Scientist: The target is a CP4-like integrase from Enterobacteriaceae: MKLNARQVDTAKPREKAYQLADGAGLYLEVVPSGSRYWRMKYRFNGKEKRMAFGVYPAVSLAQARALRNKAKKKLAEGIDPSFAKK

The starting nanobody, numbered sequentially along its chain, is: EVQLQASGGGFVQPGGSLRLSCAASGSTSLPSLVGWFRQAPGKEREFVSAINDDGGTTSYYADSVKGRFTISRDNSKNTVYLQMNSLRAEDTATYYCAPLGTFYDENNPDYWGQGTQVTVSS

The predicted pose of the binder on its target:
Amino acid sequence: MKLNARQVDTAKPREKAYQLADGAGLYLEVVPSGSRYWRMKYRFNGKEKRMAFGVYPAVSLAQARALRNKAKKKLAEGIDPSFAKK
Amino acid sequence: EVQLQASGGGFVQPGGSLRLSCAASGSTSLPSLVGWFRQAPGKEREFVSAINDDGGTTSYYADSVKGRFTISRDNSKNTVYLQMNSLRAEDTATYYCAPLGTFYDENNPDYWGQGTQVTVSS
Repeated sequence: MKLNARQVDTAKPREKAYQLADGAGLYLEVVPSGSRYWRMKYRFNGKEKRMAFGVYPAVSLAQARALRNKAKKKLAEGIDPSFAKK
Repeated sequence: EVQLQASGGGFVQPGGSLRLSCAASGSTSLPSLVGWFRQAPGKEREFVSAINDDGGTTSYYADSVKGRFTISRDNSKNTVYLQMNSLRAEDTATYYCAPLGTFYDENNPDYWGQGTQVTVSS
């Protein structure tokens, strides 16, 4: 289910880390310290991988979605986005 | 692409202050969004502060450091600073600075660099 800005902004830490999915591999991970990390789960060469985009609120929901879309474009070109420098 | 180097760590008594520096290496400019993170032994890396200089200057702080830490940027020195006041034992960690708002492999040690050690002890 897609997130909205309110869900992201009001996400509270729990005893263990948990994840809120936005779809197409993007999720917000909330850790017990209260940090909220943007990460993307993806597959490359048959292996599941994970990359990071940054931390909410410094990286907004809109920015995280834009980064996901750019990463998906790299994957469609056969490039692992986590090693792309250009 | 941009490599950032954290420096300025040291030993300090509780209640003391330190200023950390984050400089872009070589002739490259600082990215618009720079973040500070810290990691104590046996704990996961946590967000500390970030500064965005895209269309304005906006600062972000973790709740645990609000009111004690101040992030700033000096374009004439191509450097981001983290002023840490009222330091506590729980602030003891290796501090890292890194670009945000881009793709990165958080498991790649080159992204984080060596960091700078801050030790707060009596």

Colleague: All structures and binding effects here are computed predictions, with no experimental measurement behind them.

Scientist: In the binder's CDR3, Gly101 shares a backbone hydrogen bond with target Phe53, Phe103 nestles among target Met51, Phe53, Leu67, Lys70, Ala71 and Pro81, and Glu106 forms salt bridges with target Arg39 and Arg50. Does G101R+F103L+E106Y strengthen or weaken the complex?

Colleague: It is predicted to weaken it greatly. No reliable placement emerges, so neither contacts nor blame can be assigned.

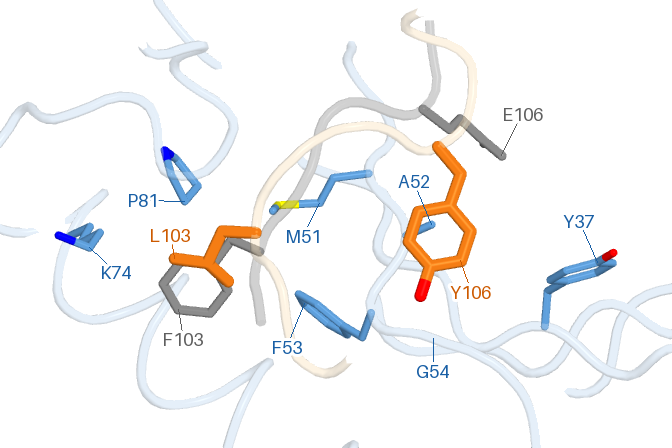
F103L and E106Y near target Met51, Ala52 and Phe53, with old side chains gray, new ones orange and target residues blue. Here and below, any dashes link polar atoms that lie close in one sampled model; the text counts only contacts that most of the models share.

Scientist: Binder Leu33, in CDR1, rests against target Ala58. In CDR3, Leu100 grazes the target around Phe53 to Val59, and Thr102 brushes its Ala52, Phe53 and Leu67. Could L33M+L100G+T102I cost some grip?

Colleague: Yes, the predicted grip loosens. Met33 adds target Val59, Ile102 remains marginal, and framework Phe37 gains target Val55, but Gly100 only skims Phe53. Losing the leucine's bulk may matter, though it isn't isolated.

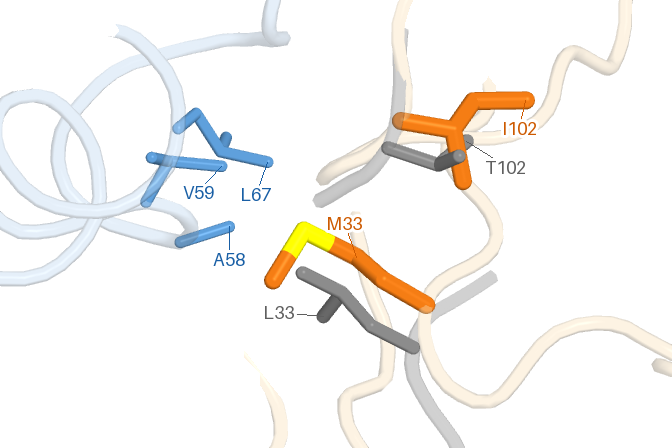
T102I and L33M with target Ala58, Val59 and Leu67.

Scientist: Binder Asn52 in CDR2 and Asp110 in CDR3 lack steady contacts, and Thr102 makes only light ones. Is the interaction likely to be reinforced by N52R+T102V+D110W?

Colleague: Yes, likely reinforced, and this becomes the working design. Arg52 hydrogen-bonds to target Gln63 and the Ala58 backbone, Trp110 lies against target Lys86, and binder Glu1 meets target Lys85. Val102 stays peripheral. The longer side chains may extend the interface, but the credit is shared.

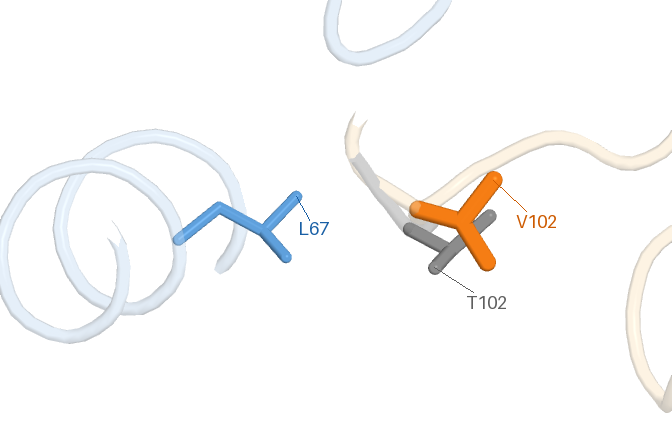
T102V beside target Leu67.

Scientist: Binder Glu106 pairs with Arg39 and Arg50 on the target's strands. What would E106Y alone do to engagement?

Colleague: Probably weaken it. Tyr106 contacts target Ala52, but the salt bridges vanish. Binder Tyr104 also loses its backbone bond to Ala52, and Phe103 slips from target Met51 and Pro81. The acid seems to anchor the loop in a way a neutral ring cannot.

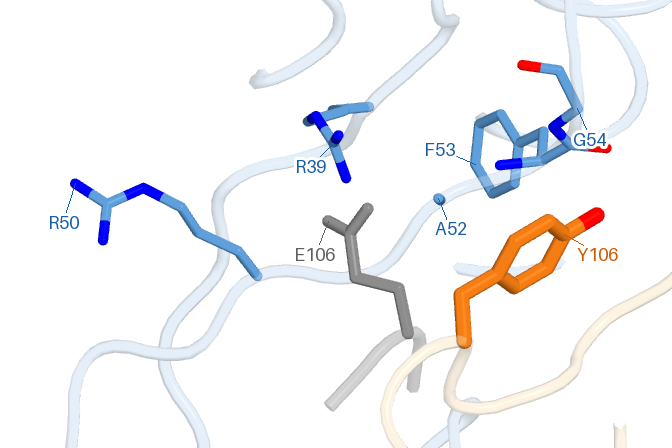
E106Y with target Arg39, Arg50 and Ala52.

Scientist: Binder Phe103 fills its pocket, here reaching target Lys74 too. Tyr104 bonds backbone to backbone with target Ala52 and covers Ala52, Phe53 and Gly54. Does F103Y+Y104W strengthen or weaken the complex?

Colleague: It weakens the modelled complex. Tyr103 loses target Leu67 and Ala71, while Trp104 keeps only the backbone bond. Either larger ring could be a poor fit.

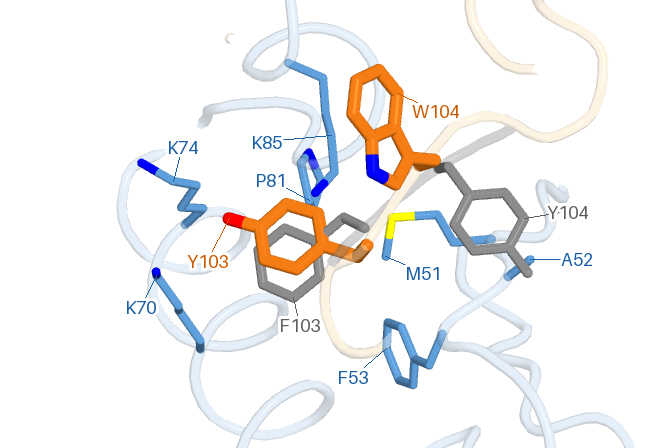
F103Y and Y104W with target Met51, Ala52, Phe53 and Pro81.

Scientist: Binder Gly101 holds target Phe53 through its backbone alone. Could G101F cost some grip?

Colleague: Yes, the computed grip loosens. Phe101 keeps that bond and adds target Val59, Gln63 and Leu67, but binder Arg52 loses its bond to Gln63. A side chain here may crowd its neighbours, so extra contact need not help.

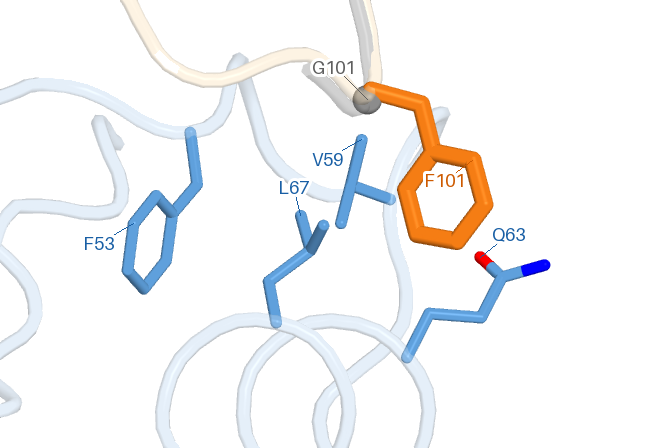
G101F with target Phe53, Val59, Gln63 and Leu67.

Scientist: The working design has Leu33 against target Ala58 and Gly101 bonded to target Phe53. Is L33Q+G101Y likely to reinforce the interaction?

Colleague: No, it is likely badly undermined, with no dependable binding arrangement. Bulk at binder position 101 is a plausible cause, though the polar Gln33 may contribute.

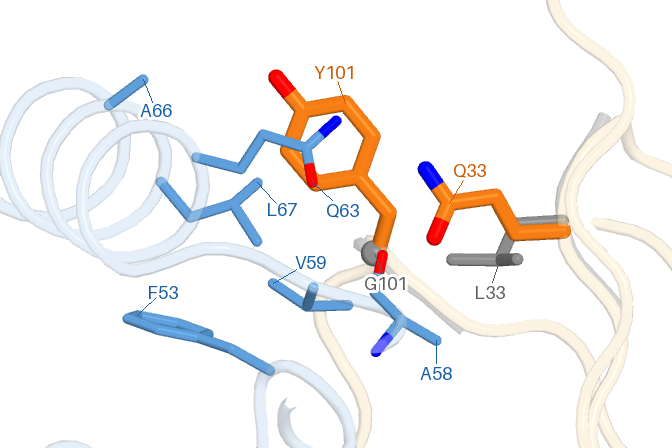
G101Y and L33Q with target Phe53, Ala58 and Gln63.

Scientist: Binder Arg52 bonds to target Ala58 and Gln63, Val102 lightly meets the strand and Leu67, and Tyr104 lies along target Ala52 to Gly54. What do you predict for R52K+V102I+Y104R?

Colleague: Probably much weaker engagement. The variant finds no convincing position, leaving the cause open. Trading the tyrosine ring for a positive charge near the target's arginines is one suspect.

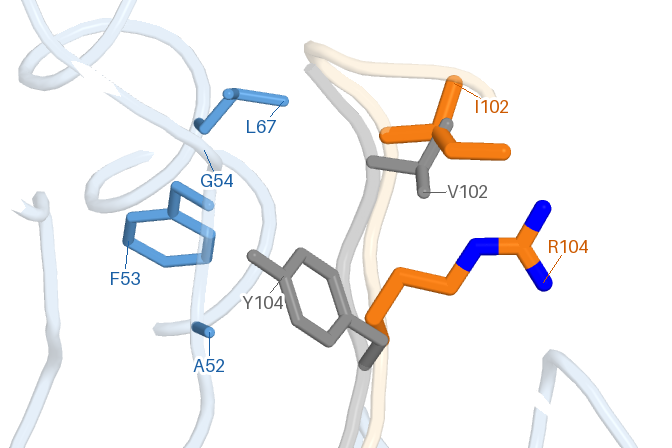
Y104R and V102I with target Ala52, Phe53, Gly54 and Leu67.

Scientist: Binder Leu100 skims the target's strand, Gly101 bonds to its Phe53, and Trp110 leans on its Lys86. Does L100I+G101P+W110K strengthen or weaken the complex?

Colleague: The prediction is a large weakening, without a trustworthy structure. Proline restricts the backbone and lacks an amide hydrogen, while Lys110 could repel target Lys86, but these remain guesses.

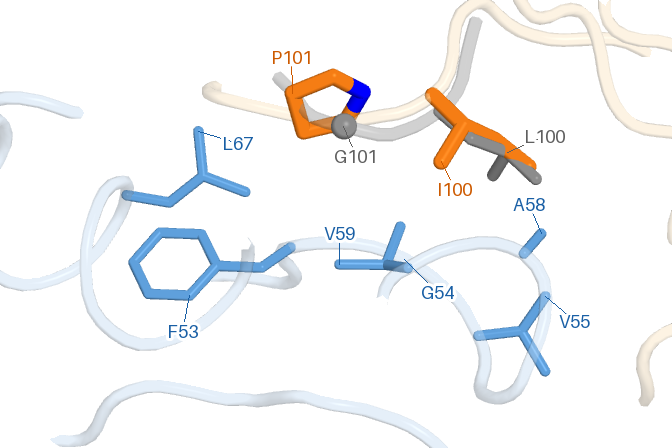
L100I and G101P with target Phe53, Gly54 and Val55.

Scientist: Binder Phe103 sits between the target's strand residues Met51 and Phe53, its helix around Leu67 to Lys74, and its loop residue Pro81. Could F103I cost some grip?

Colleague: No, the predicted grip tightens greatly, and this becomes the working design. Ile103 keeps target Met51, Phe53, Lys70, Ala71 and Pro81, drops Leu67 and Lys74 in this model, and gains Ser82. A compact, branched side chain may suit this largely hydrophobic pocket better than a flat ring.

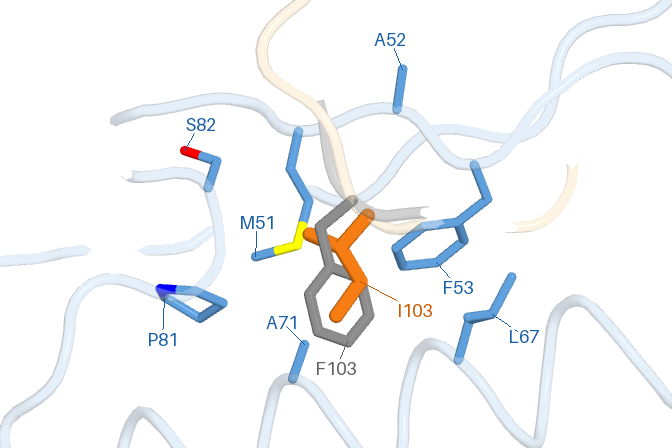
F103I with target Met51, Phe53, Ala71, Pro81 and Ser82.

Scientist: With Ile103 in that pocket and Arg52 bonded to target Ala58 and Gln63, is R52N+I103V likely to reinforce the interaction?

Colleague: No, it is likely severely undermined. Binder Asn52 makes no lasting contact, and Phe37 leaves target Val55. Val103 touches target Leu67 but loses Lys70, Ala71 and Ser82. Valine may underfill the pocket, although the two substitutions aren't separated.

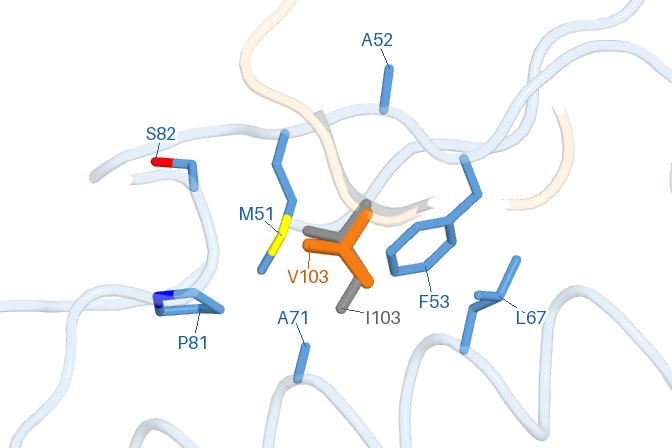
I103V with target Met51, Phe53, Leu67 and Pro81.

Scientist: Binder Leu100 only brushes target Phe53, Gly54 and Val59. What would L100M do to engagement?

Colleague: Probably little or nothing, so leucine stays. Met100 settles against target Gly54 and Val55. This spot seems to accept either similarly sized hydrophobic side chain.

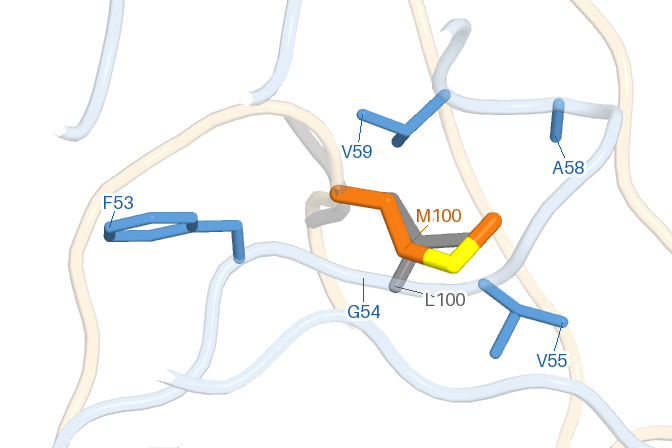
L100M with target Phe53, Gly54 and Val55.

Scientist: Binder Gly101 still has its backbone bond to target Phe53. Does G101N strengthen or weaken the complex?

Colleague: It weakens the predicted complex sharply. The bond disappears, and Asn101 merely grazes target Phe53, Val59, Gln63 and Leu67. Since a modest polar side chain also hurts, the loop may need glycine's tiny size or backbone freedom.

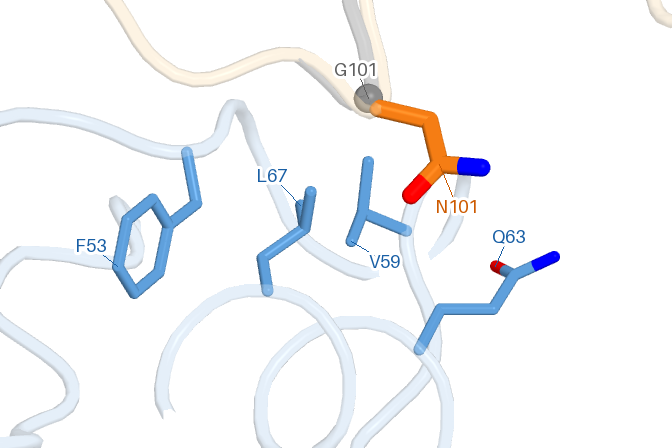
G101N with target Phe53, Val59, Gln63 and Leu67.

Scientist: Binder Leu33 touches target Ala58, Gly101 bonds to target Phe53, and Glu106 pairs with target Arg39 and Arg50. Could L33F+G101R+E106R cost some grip?

Colleague: Yes, the expected grip loosens drastically, and no credible complex is modelled. Arg106 would face like charges and the glycine is gone, though neither effect is isolated here.

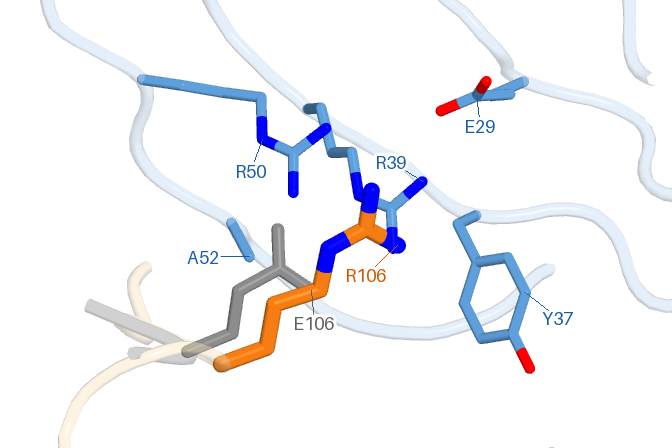
E106R, laid onto the earlier design's pose, with target Arg39, Arg50 and Ala52.

Scientist: Binder Ile103 occupies the pocket, Tyr104 covers the target's strand, and neighbouring Asp105 just reaches target Ser82. Is I103T+Y104V+D105Y likely to reinforce the interaction?

Colleague: No, it is likely heavily undermined. Thr103 hydrogen-bonds to the target's Pro81 backbone but loses Lys70, Ala71 and Ser82. Val104 holds only target Ala52, and Tyr105 meets target Lys49. The new contacts apparently cannot repay the lost hydrophobic and aromatic packing.

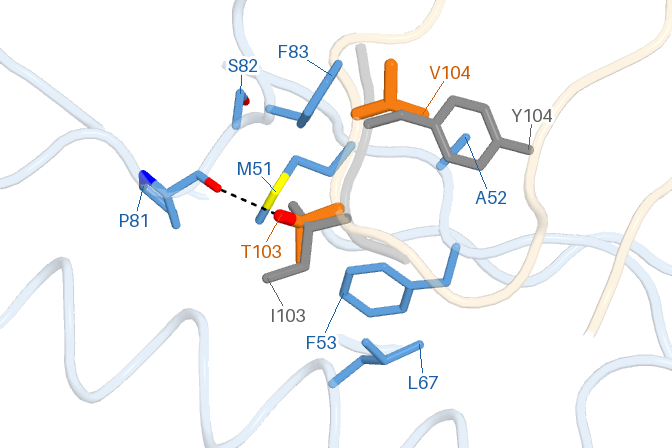
I103T and Y104V with target Met51, Ala52, Phe53 and Pro81.

Scientist: Binder Leu33 and Arg52 both meet the target's loop at Ala58, and Arg52 also bonds to its Gln63. What do you predict for L33I+R52N?

Colleague: Probably stronger engagement, making this the working design. Ile33 keeps the Ala58 contact, binder Asn52 bonds to that residue's backbone without Gln63, and Leu100 closes against target Gly54. The contacts don't clearly explain the gain, but arginine looks dispensable, which points toward valine as the problem in R52N+I103V.

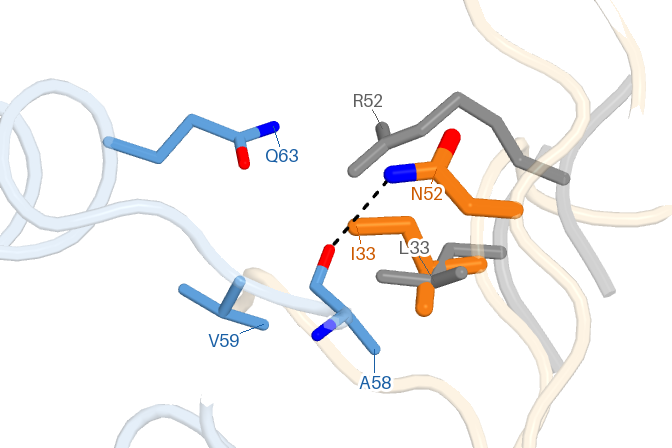
R52N and L33I with target Ala58, Val59 and Gln63.

Scientist: Now binder Ile33 touches target Ala58, Val102 remains marginal, and Tyr104 spans target Ala52 to Gly54. Does I33Q+V102I+Y104N strengthen or weaken the complex?

Colleague: It is predicted to weaken it substantially. Gln33 hydrogen-bonds to target Gln63 and the Ala58 backbone, and Ile102 changes little. Asn104 bonds further to target Ala52 but abandons Phe53 and Gly54. Polar bonds may be poor replacements for packing here.

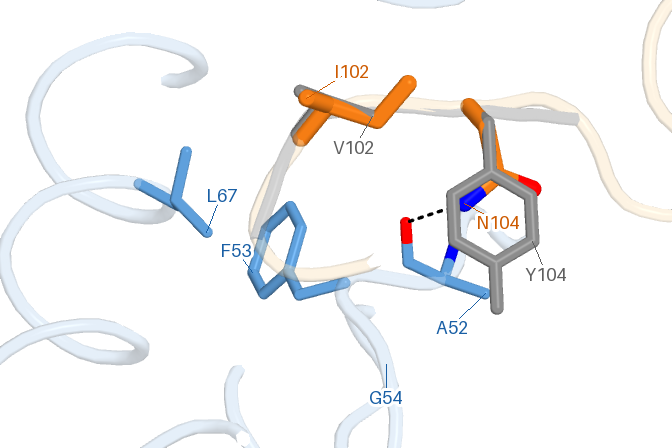
Y104N and V102I with target Ala52, Phe53, Gly54 and Leu67.

Scientist: Binder Leu100 rests on target Gly54, and Ile103 fills the pocket through to target Pro81 and Ser82. Could L100A+I103L cost some grip?

Colleague: Yes, the modelled grip loosens considerably. Ala100 makes only glancing contact, and Leu103 trades Pro81 and Ser82 for target Lys74. Framework Phe47 loses target Tyr37, and Tyr104 no longer presses against target Ala52. Either reduced bulk or altered branching might shift the binder.

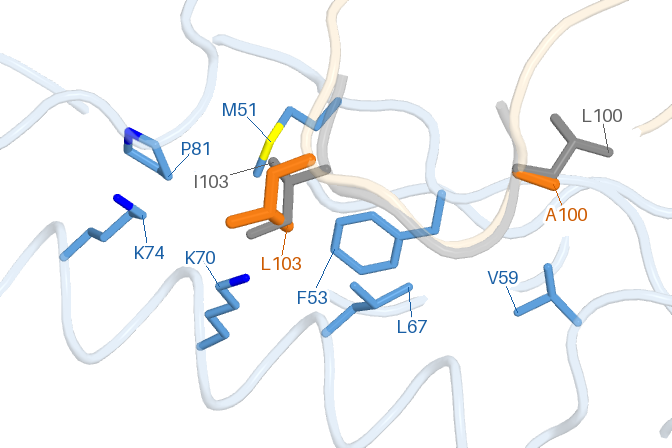
I103L and L100A with target Met51, Phe53, Lys74 and Pro81.

Scientist: Binder Tyr104 bonds to the target's Ala52 backbone and covers Ala52, Phe53 and Gly54. Is Y104K likely to reinforce the interaction?

Colleague: No, it is likely greatly undermined. Lys104 retains Ala52 but loses Phe53 and Gly54. Binder Ile103 also loses target Ser82, and Glu106 its salt bridge to target Arg50. Tyrosine's ring probably both covers the strand and steadies the loop.

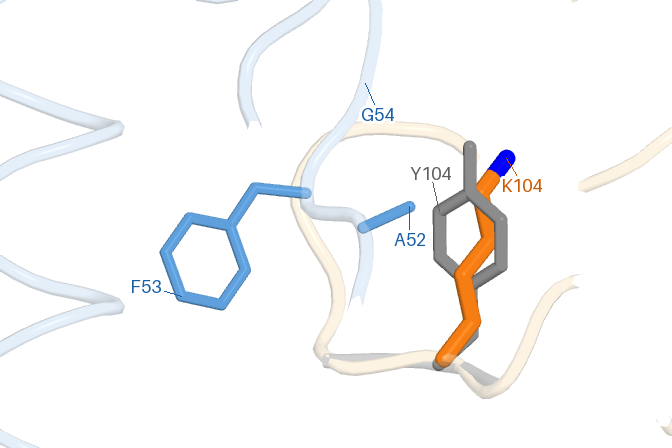
Y104K with target Ala52, Phe53 and Gly54.

Scientist: Which design comes out best overall?

Colleague: The one carrying L33I+T102V+F103I+D110W, with binder position 52 back to asparagine. It is predicted to bind far better than the start, through a confidently modelled interface: EVQLQASGGGFVQPGGSLRLSCAASGSTSLPSIVGWFRQAPGKEREFVSAINDDGGTTSYYADSVKGRFTISRDNSKNTVYLQMNSLRAEDTATYYCAPLGVIYDENNPWYWGQGTQVTVSS

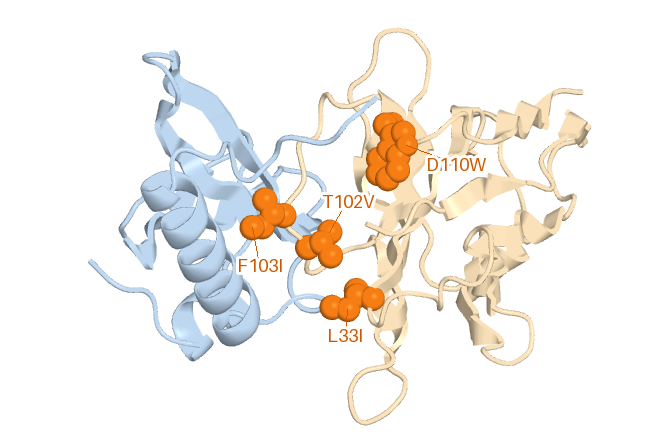
The whole final complex, with the target pale blue, the binder pale orange, and side chains that differ from the start as orange spheres.

Scientist: What does this target want from a binder?

Colleague: The predictions favor a CDR3 running along the target's strand, with backbone bonds from Gly101 to target Phe53 and from Tyr104 to target Ala52. They favor glycine at 101, isoleucine at 103 for the hydrophobic pocket, tyrosine at 104 to cover the strand, and glutamate at 106 facing target Arg39 and Arg50. Leucine or methionine serves at 100.

Around that core, framework Phe37, Phe47 and Tyr60 supply aromatic contacts, Ile33 and Asn52 meet target Ala58, and Trp110 reaches target Lys86. Ile33, Val102 and Trp110 arrived only in combinations, so their individual value is uncertain.

The predictions argue against adding a side chain at 101, removing the acid at 106, or replacing Tyr104. Shrinking 100, or using valine, threonine, leucine or tyrosine at 103, also fares poorly, though only alongside other substitutions. Extra contacts are no guarantee of stronger predicted binding when they disturb this core.